# A minibinder on the surface of a bacterial response regulator

The binder covered one helix of a bacterial two-component response regulator, together with a neighboring loop and the start of another helix. This surface mixed hydrophobic side chains with charged and polar ones. All structures and changes in binding described here came from computational prediction, and none was measured at the bench.

Target sequence: MIAVVDDDPFVRDGLKNLLLSIDHNAMTFESAEEFLGAAEKDSVTCVVADVRMGGISGIEMQDRLKSTGFSAPIIFLTAHCDDATRTRALSGGAFAFLCKPFDEDELLASIGSALTSIQRI

Starting binder, 78 residues: NNMLPLIEHREVNEEVEGFILLRYSVHESESDKDYYSVEYRAYDKKTGKRKIDFMGVRKDEKDPTKAIIDEIRELAKQ

Here is the predicted structure of the unmutated complex.
């Protein structure tokens, strides 16, 4: 199960459809707070999240998840790709950091790599 | 989970600033009843990369292609 965490409803809709088209189920969350409080976190194998949201940021969400023992990879997608934000995300343990509009191949490859990083046959 | 219902798919292939708007799909939105959810693909002539992005278009919009072109024009300013 891939979690999509973004306060933009069209990004949530679009990513969910994209992931379904490549045979991955997705659950959408409209805020970091909603995802942090969700029981479904135990079934999540990858998180695709925005950095800038109306509540707490995706980077703060990452830090809180890390403190609770959450270990699934996190991929950030953001419209605001400054070096400081990228560095904080990656230093915090993010699996990947991508800029909107997305290189389609990079997005799909990053998701594929993230899922392989936690699944062993 | 089910794919959101497809309303329209259009091949465009129109140059907009430094991009080529290749195509877009319009779907019902799960989250906002007043908007369609749009997925579009554009070729970035500078980098040679195919880009994908998502946006909303109002259901009463008469010309979804124009709305997408306007969005790409804003991207080109960045």
């Amino acid at each position: 199960m891939i979690a999509v965490v973004d306060d933009d409803p069209f990004v949530r809709d679009g990513l969910k459809n994209l992931l379904l088209s490549i045979d991955h189920n997705a659950m959408t969350f409209e805020s970091a707070e909603e995802f942090l409080g969700a029981a479904e976190k135990d079934s999540v194998t990858c998180v695709v999240a925005d950095v800038r949201m109306g509540g707490i940021s995706g980077i703060e969400m990452q830090d809180r998840l890390k403190s609770t023992g959450f270990s699934a990879p996190i991929i950030f997608l953001t419209a605001h790709c400054d070096d400081a934000t990228r560095t904080r995300a990656l230093s915090g343990g993010a699996f990947a950091f991508l800029c909107k509009p997305f290189d389609e191949d990079e997005l799909l490859a990053s998701i594929g790599s993230a899922l392989t990083s936690i699944q062993r046959i | 989970n089910n794919m959101l219902p497809l309303i329209e798919h259009r091949e465009v292939n129109e140059e907009v600033e430094g991009f080529i708007l290749l195509r877009y799909s319009v779907h019902e939105s799960e989250s906002d009843k007043d908007y369609y959810s749009v997925e579009y693909r554009a070729y970035d002539k500078k980098t040679g990369k195919r880009k994908i992005d998502f946006m909303g278009v109002r259901k009463d919009e008469k010309d979804p292609t124009k709305a997408i072109i306007d969005e790409i024009r804003e991207l080109a300013k960045q």

In the starting model, binder loops and strand 4 met the target helix running from Pro9 to Ser21. Binder strand 5 lay along target Pro101 to Glu104, and its Phe54 reached target Val11, Gly14, Leu15 and Phe102. Each design made substitutions in the template, the best binder up to that point, and was compared with it.

## 1. Ser31Asp and Ser37Asp

Ser31Asp, in a loop, and Ser37Asp, in strand 4, were together predicted to be deleterious. Ser31 had touched target Pro9 and hydrogen-bonded to target Arg12, while Ser37 had hydrogen-bonded to target Asp13. Both bonds disappeared, and both new carboxylates sat near Asp13, suggesting charge repulsion. Binder Arg41, Lys49 and Arg50 also lost contacts with target Asp103 and Glu104. The template was kept.

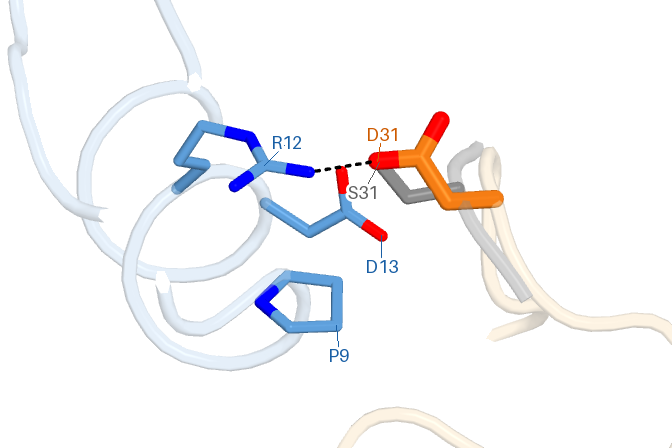
Ser31Asp near target Pro9, Arg12 and Asp13, with the old side chain gray, the new one orange and target residues blue. In every panel, a dashed line is a polar contact in that particular model; the description keeps to bonds found in a majority of the models.

## 2. Asn1Ser and Ser31Asn

The loop substitutions Asn1Ser and Ser31Asn were predicted to be beneficial. Ser1 gave up a hydrogen bond to the backbone of target Ala26 and only grazed target Leu20 and Asn25. Asn31 still touched target Pro9 but moved its hydrogen bond from target Arg12 to Asp13. An uncharged amide can donate to a carboxylate without repulsion, although neither substitution could be credited alone. Both entered the template.

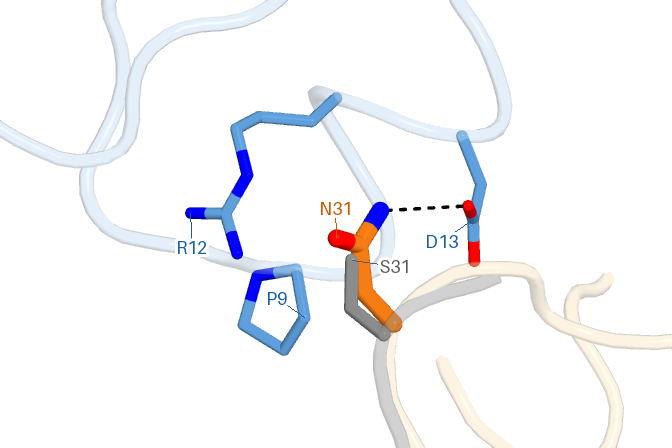
Ser31Asn beside target Pro9, Arg12 and Asp13.

## 3. Asn31Thr

Asn31Thr was predicted to be neutral. Threonine lost the hydrogen bond to target Asp13 and merely brushed target Pro9 and Arg12. That bond therefore seemed dispensable, which weakened it as an explanation for design 2. Asn31 stayed.

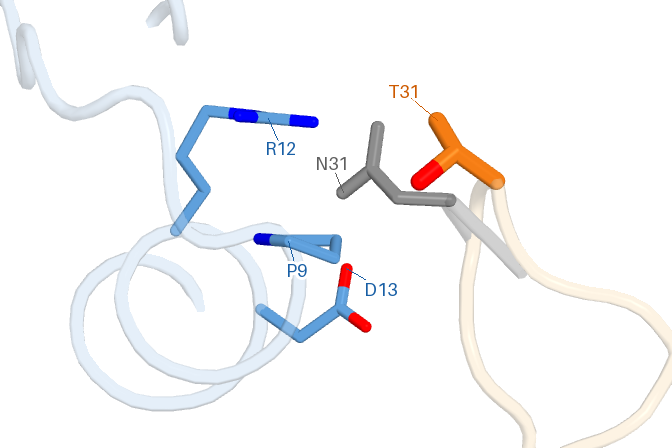
Asn31Thr with target Pro9, Arg12 and Asp13.

## 4. Ile52Val and Gly56Ile

Ile52Val and Gly56Ile, both in strand 5, were predicted to be strongly deleterious, and the binder could not be placed reliably. Ile52 had rested against target Leu18, Phe102 and Glu104, with a backbone hydrogen bond to Phe102. Gly56 had lain at the edge of target Phe10. Valine may have underfilled the first site, or isoleucine may have crowded the second. Neither was retained.

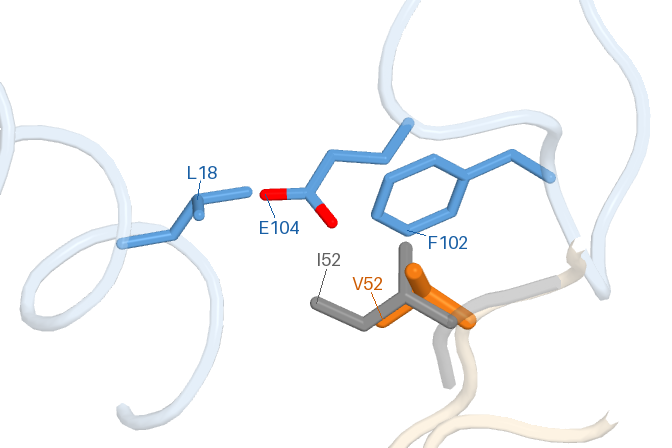
Ile52Val near target Leu18, Phe102 and Glu104.

## 5. Ile52Leu and Phe54Gln

A neutral result was predicted for Ile52Leu with Phe54Gln in strand 5. Leu52 preserved the backbone bond to target Phe102 but no longer reached target Leu18. Gln54 met the same target residues as phenylalanine had: Val11, Gly14, Leu15 and Phe102. An aromatic ring thus appeared optional, at least alongside Leu52. The contacts of binder Arg41, Lys49 and Arg50 lost in design 1 were absent here too, without a net penalty. The template was unchanged.

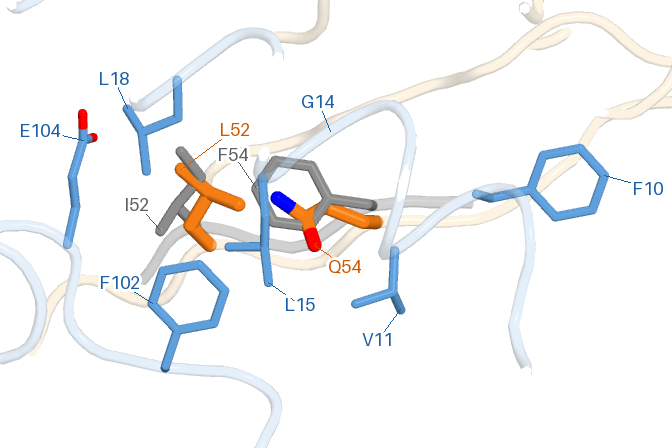
Phe54Gln and Ile52Leu among target Val11, Gly14, Leu15, Leu18 and Phe102.

## 6. Ser37Asp and Phe54Asp

Combining Ser37Asp with Phe54Asp was predicted to be severely deleterious and left no trustworthy model of the complex. In the template's arrangement, Asp37 would face the like charge of target Asp13. Asp54 would bury a charge among target Val11, Leu15 and Phe102, which generally costs more than burying the neutral amide of glutamine. Either could have contributed, and both were discarded.

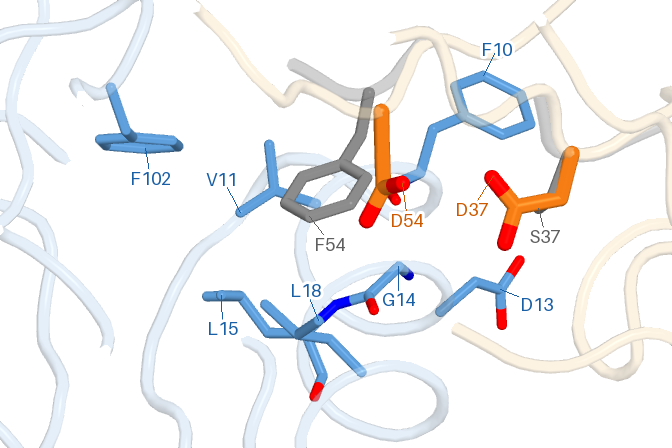
Phe54Asp and Ser37Asp, laid onto the template's pose, with target Val11, Asp13, Leu15 and Phe102.

## 7. Ser29Lys and Leu75Val

Ser29Lys, in a loop, and Leu75Val, in the binder's helix, were predicted to be neutral. Lys29 traded a hydrogen bond to target Asp13 for close contact with target Pro9, Phe10 and Asp13. Val75 still met target Pro101. Binder Glu30 lost its backbone bond to Asp13 and its salt bridge to target Lys16, but also escaped the repulsion of Asp13, so gains and losses may have balanced. The template stood.

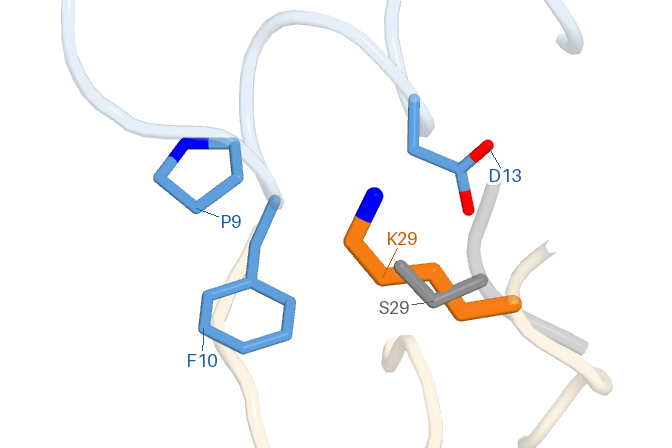
Ser29Lys beside target Pro9, Phe10 and Asp13.

## 8. His27Asn and Gly56Arg

The prediction for His27Asn, in strand 3, with Gly56Arg was neutral. Position 27 remained at the fringe of target Asn17, while Arg56 lay against target Phe10. Position 56 could evidently hold a long, flexible side chain, so bulk alone seemed an inadequate explanation for design 4. Neither substitution was adopted.

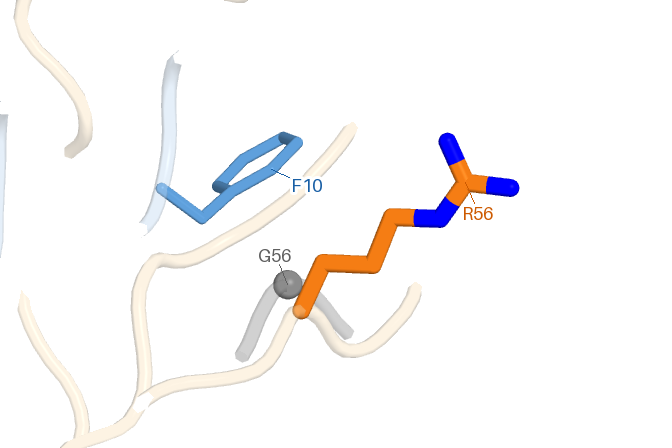
Gly56Arg next to target Phe10.

## 9. Lys51Leu and Ile52Leu

Lys51Leu and Ile52Leu, adjacent in strand 5, were predicted to be beneficial. Lys51 had touched target Pro101 and Phe102, and Leu51 settled against Pro101. Leu52 reproduced the contacts of isoleucine, including the backbone bond to Phe102. A nonpolar side chain plausibly suited the proline ring better than lysine did, though the substitutions were not separated. The gain came despite lost contacts from binder Arg41, Lys49 and Arg50 to target Asp103 and Glu104. Both leucines joined the template.

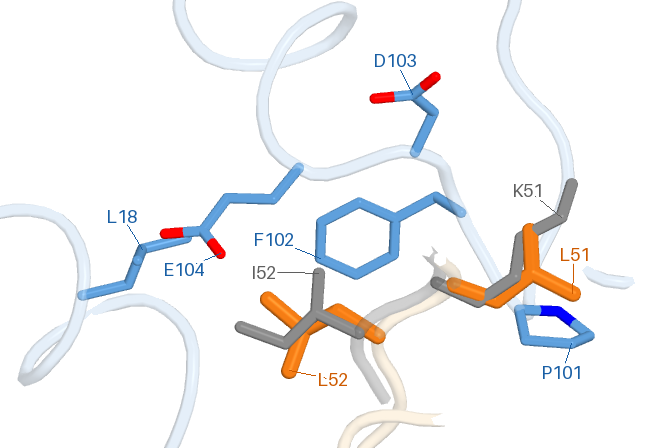
Ile52Leu and Lys51Leu with target Leu18, Pro101, Phe102, Asp103 and Glu104.

## 10. Ser1Asn and Glu30Asp

The loop substitutions Ser1Asn and Glu30Asp were predicted to be strongly deleterious, leaving the binder's position uncertain. Asn1 merely restored the starting residue, so suspicion fell on Asp30. Glu30 had formed a salt bridge with target Lys16 while its backbone bonded to target Asp13. A shorter side chain might reach Lys16 poorly while holding its charge near Asp13. The template was retained.

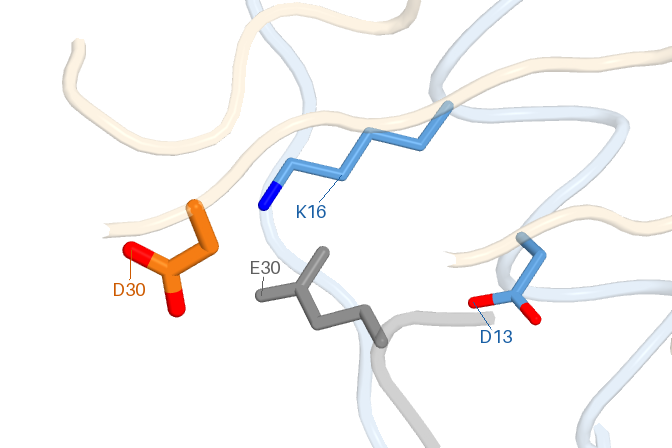
Glu30Asp, laid onto the template's pose, near target Asp13 and Lys16.

## 11. Asp32Glu

Asp32Glu, in the same loop as Glu30, was predicted to be neutral. The longer side chain kept its contact with target Phe10 and also reached target Pro9. Neither offered a charged partner, which may explain why the extra reach made little difference. Asp32 stayed.

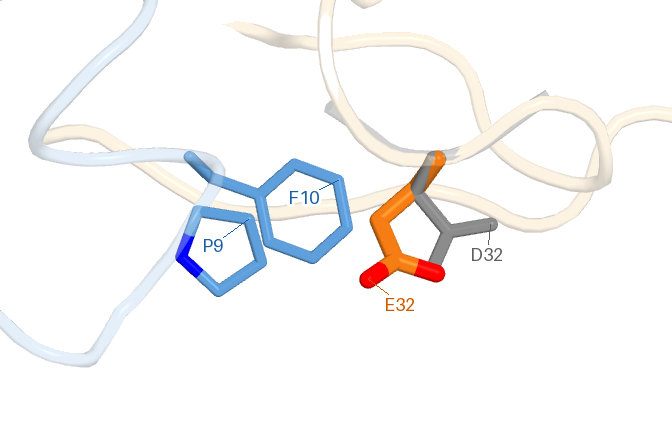
Asp32Glu beside target Pro9 and Phe10.

## 12. Ala42Ile

On its own, Ala42Ile in strand 4 was predicted to be beneficial. Alanine had made no consistent contact with the target, and isoleucine only skimmed target Pro101. Elsewhere, binder Glu30 drew closer to target Lys16. These small changes did not clearly explain the gain. Isoleucine favors β-strands and may have steadied the binder's sheet. Ile42 was carried forward.

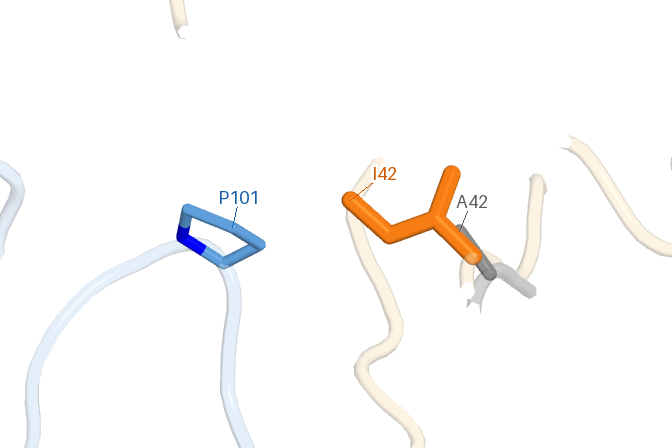
Ala42Ile near target Pro101.

## 13. Leu52Thr and Leu75Gln

Leu52Thr with Leu75Gln was predicted to be highly deleterious, and no dependable binding arrangement emerged. Leu52 had lain against target Phe102 and Glu104, and Leu75 against target Pro101. Both substitutions brought polar groups to this largely nonpolar patch, probably weakening the hydrophobic contact, but their shares of the loss were unknown. Both leucines remained.

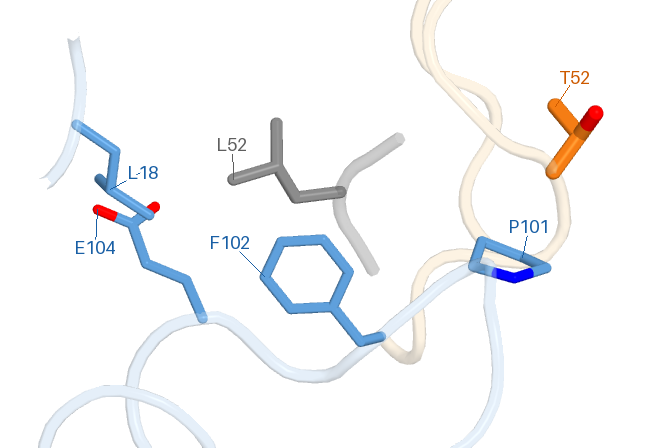
Leu52Thr, laid onto the template's pose, with target Leu18, Pro101, Phe102 and Glu104.

## 14. Leu52Trp and Asp53Asn

A strongly deleterious effect was predicted for Leu52Trp with Asp53Asn in strand 5, and the modelled complex was unreliable. Tryptophan may have been too large to let the strand keep its backbone bond to target Phe102. Asn53 also removed a charge from a position that had touched target Pro101, so size was only one possible cause. The template was kept.

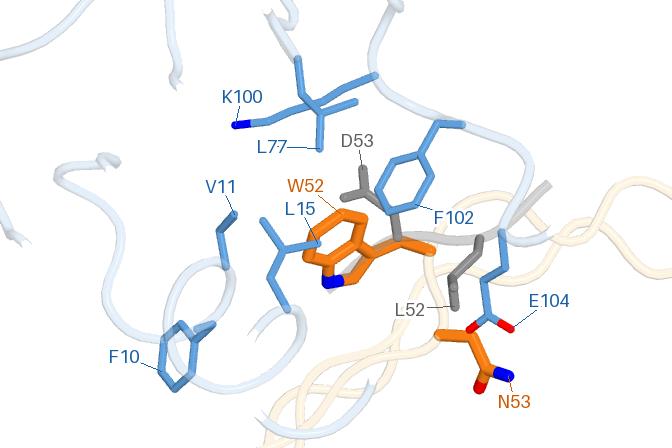
Leu52Trp and Asp53Asn with target Phe10, Leu15, Lys100, Phe102 and Glu104.

## 15. Asn2Tyr and Glu30Leu

Asn2Tyr and Glu30Leu, both in loops, were predicted to be severely deleterious, with no credible placement of the binder. Asn2 had only grazed target Leu20, whereas Glu30 had paired with target Lys16, a salt bridge that leucine cannot form. This again pointed to position 30, although Tyr2 could have contributed and design 7 had tolerated losing the bridge. Neither substitution was kept.

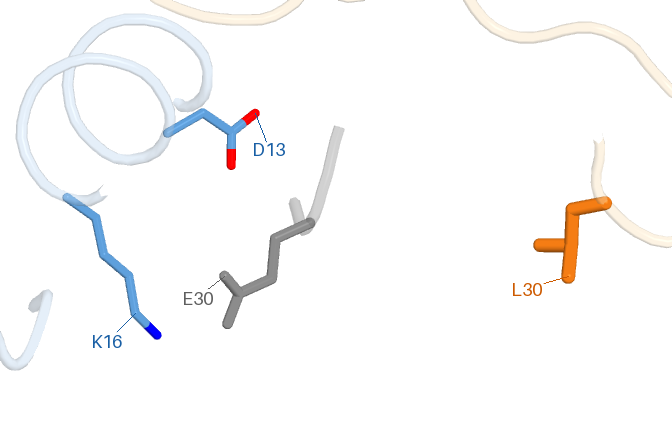
Glu30Leu, laid onto the template's pose, beside target Asp13 and Lys16.

## 16. Gly56Ala

Gly56Ala was predicted to be deleterious. The added methyl group pressed against target Phe10. Binder Glu30 loosened from target Lys16, while binder Asn31 eased away from target Asp13 and gained a hydrogen bond to the backbone of target Pro9. Since arginine had been tolerated at position 56 in design 8, simple crowding did not explain the loss. Gly56 stayed.

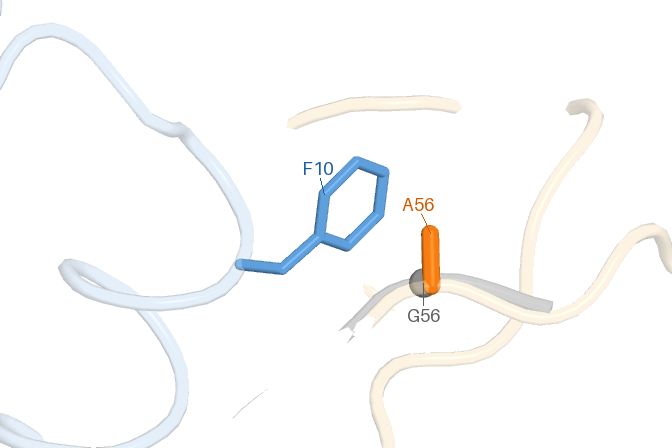
Gly56Ala next to target Phe10.

## 17. Ser29Asp

The single substitution Ser29Asp was predicted to be deleterious. Asp29 touched target Phe10, but replaced the hydrogen bond to target Asp13 with a like-charge approach. Binder Glu30 also lost its backbone bond to Asp13 and its salt bridge to target Lys16. Lysine at position 29 had caused similar losses without a net penalty, so the negative charge was the likelier cause. Ser29 was retained.

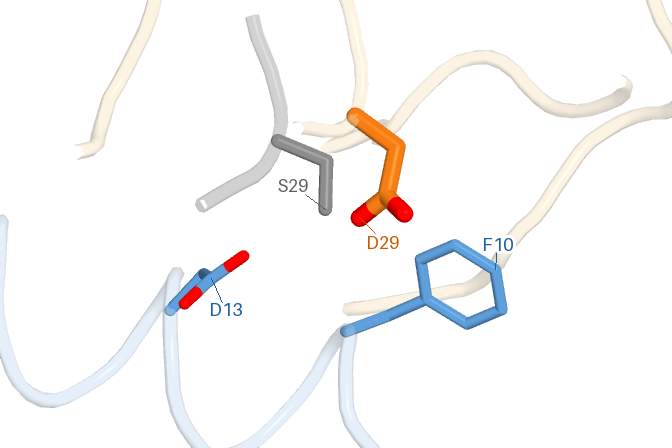
Ser29Asp near target Phe10 and Asp13.

## 18. Leu4Ile

Leu4Ile, in the N-terminal loop, was predicted to be neutral. Isoleucine fitted less closely against target Asn17 but kept the backbone hydrogen bond to it, along with the contact to target Asp13. The exact branching of the side chain seemed to matter little. Leu4 stayed.

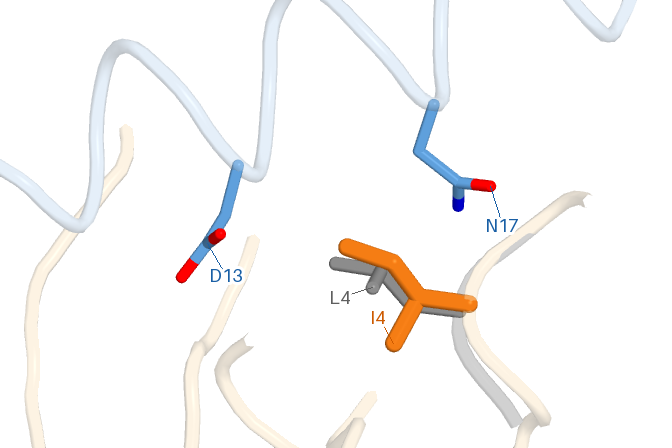
Leu4Ile with target Asp13 and Asn17.

## 19. Arg50Tyr

For Arg50Tyr in strand 5, the prediction was neutral. Both side chains were only marginally in contact with target Phe102 and Asp103, consistent with a peripheral position. Binder Asn31 shifted as it had in design 16, suggesting that this shift was not harmful in itself. The template was unchanged.

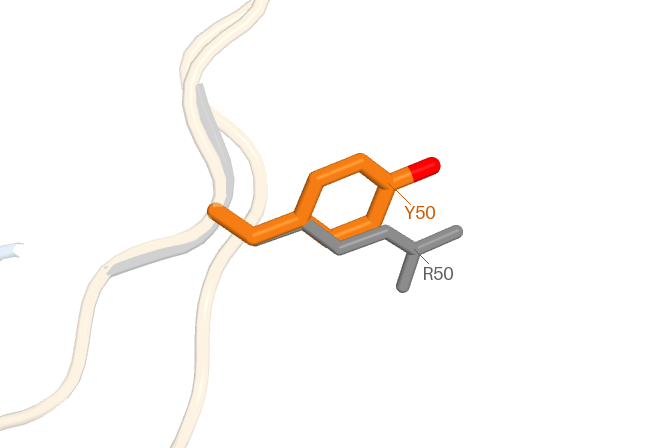
Arg50Tyr, with no target residue close enough to be drawn.

## The final binder

Design 12 was the best overall, carrying Asn1Ser, Ser31Asn, Ala42Ile, Lys51Leu and Ile52Leu. Its interface was modelled with confidence, and it was predicted to bind far better than the starting binder.

Final sequence: SNMLPLIEHREVNEEVEGFILLRYSVHESENDKDYYSVEYRIYDKKTGKRLLDFMGVRKDEKDPTKAIIDEIRELAKQ

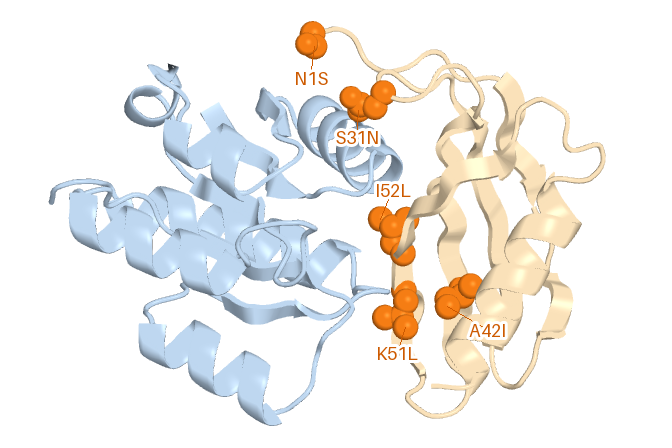
The final complex, with the target pale blue, the binder pale orange and side chains that differ from the start as orange spheres.

## What this target wants from a binder

The predictions favored a largely hydrophobic strand along target Pro101 and Phe102. Binder position 52 supplied the backbone hydrogen bond and did best with leucine or isoleucine. Valine, threonine and tryptophan appeared only in strongly deleterious pairs. Leu51 and an aliphatic residue at 75 covered Pro101, and isoleucine at nearby position 42 improved on alanine. Position 54, facing target Val11, Gly14, Leu15 and Phe102, accepted phenylalanine or glutamine, whereas aspartate belonged to a strongly deleterious pair.

Around target Asp13, the predictions favored uncharged polar side chains: serine at binder positions 29 and 37, and asparagine or threonine at 31. They argued against aspartate at these sites, most directly at 29. Glu30, within reach of target Lys16, was the acidic residue worth keeping, although the evidence came from paired substitutions. Beside target Phe10, glycine at binder position 56 was preferred to alanine.

Binder Met3 and Leu4 against target Asn17, Tyr35 against target Phe10, and the salt bridge from Arg41 to target Glu104 completed the modelled interface. The substitutions tried at binder positions 4, 27, 32 and 50 made little predicted difference.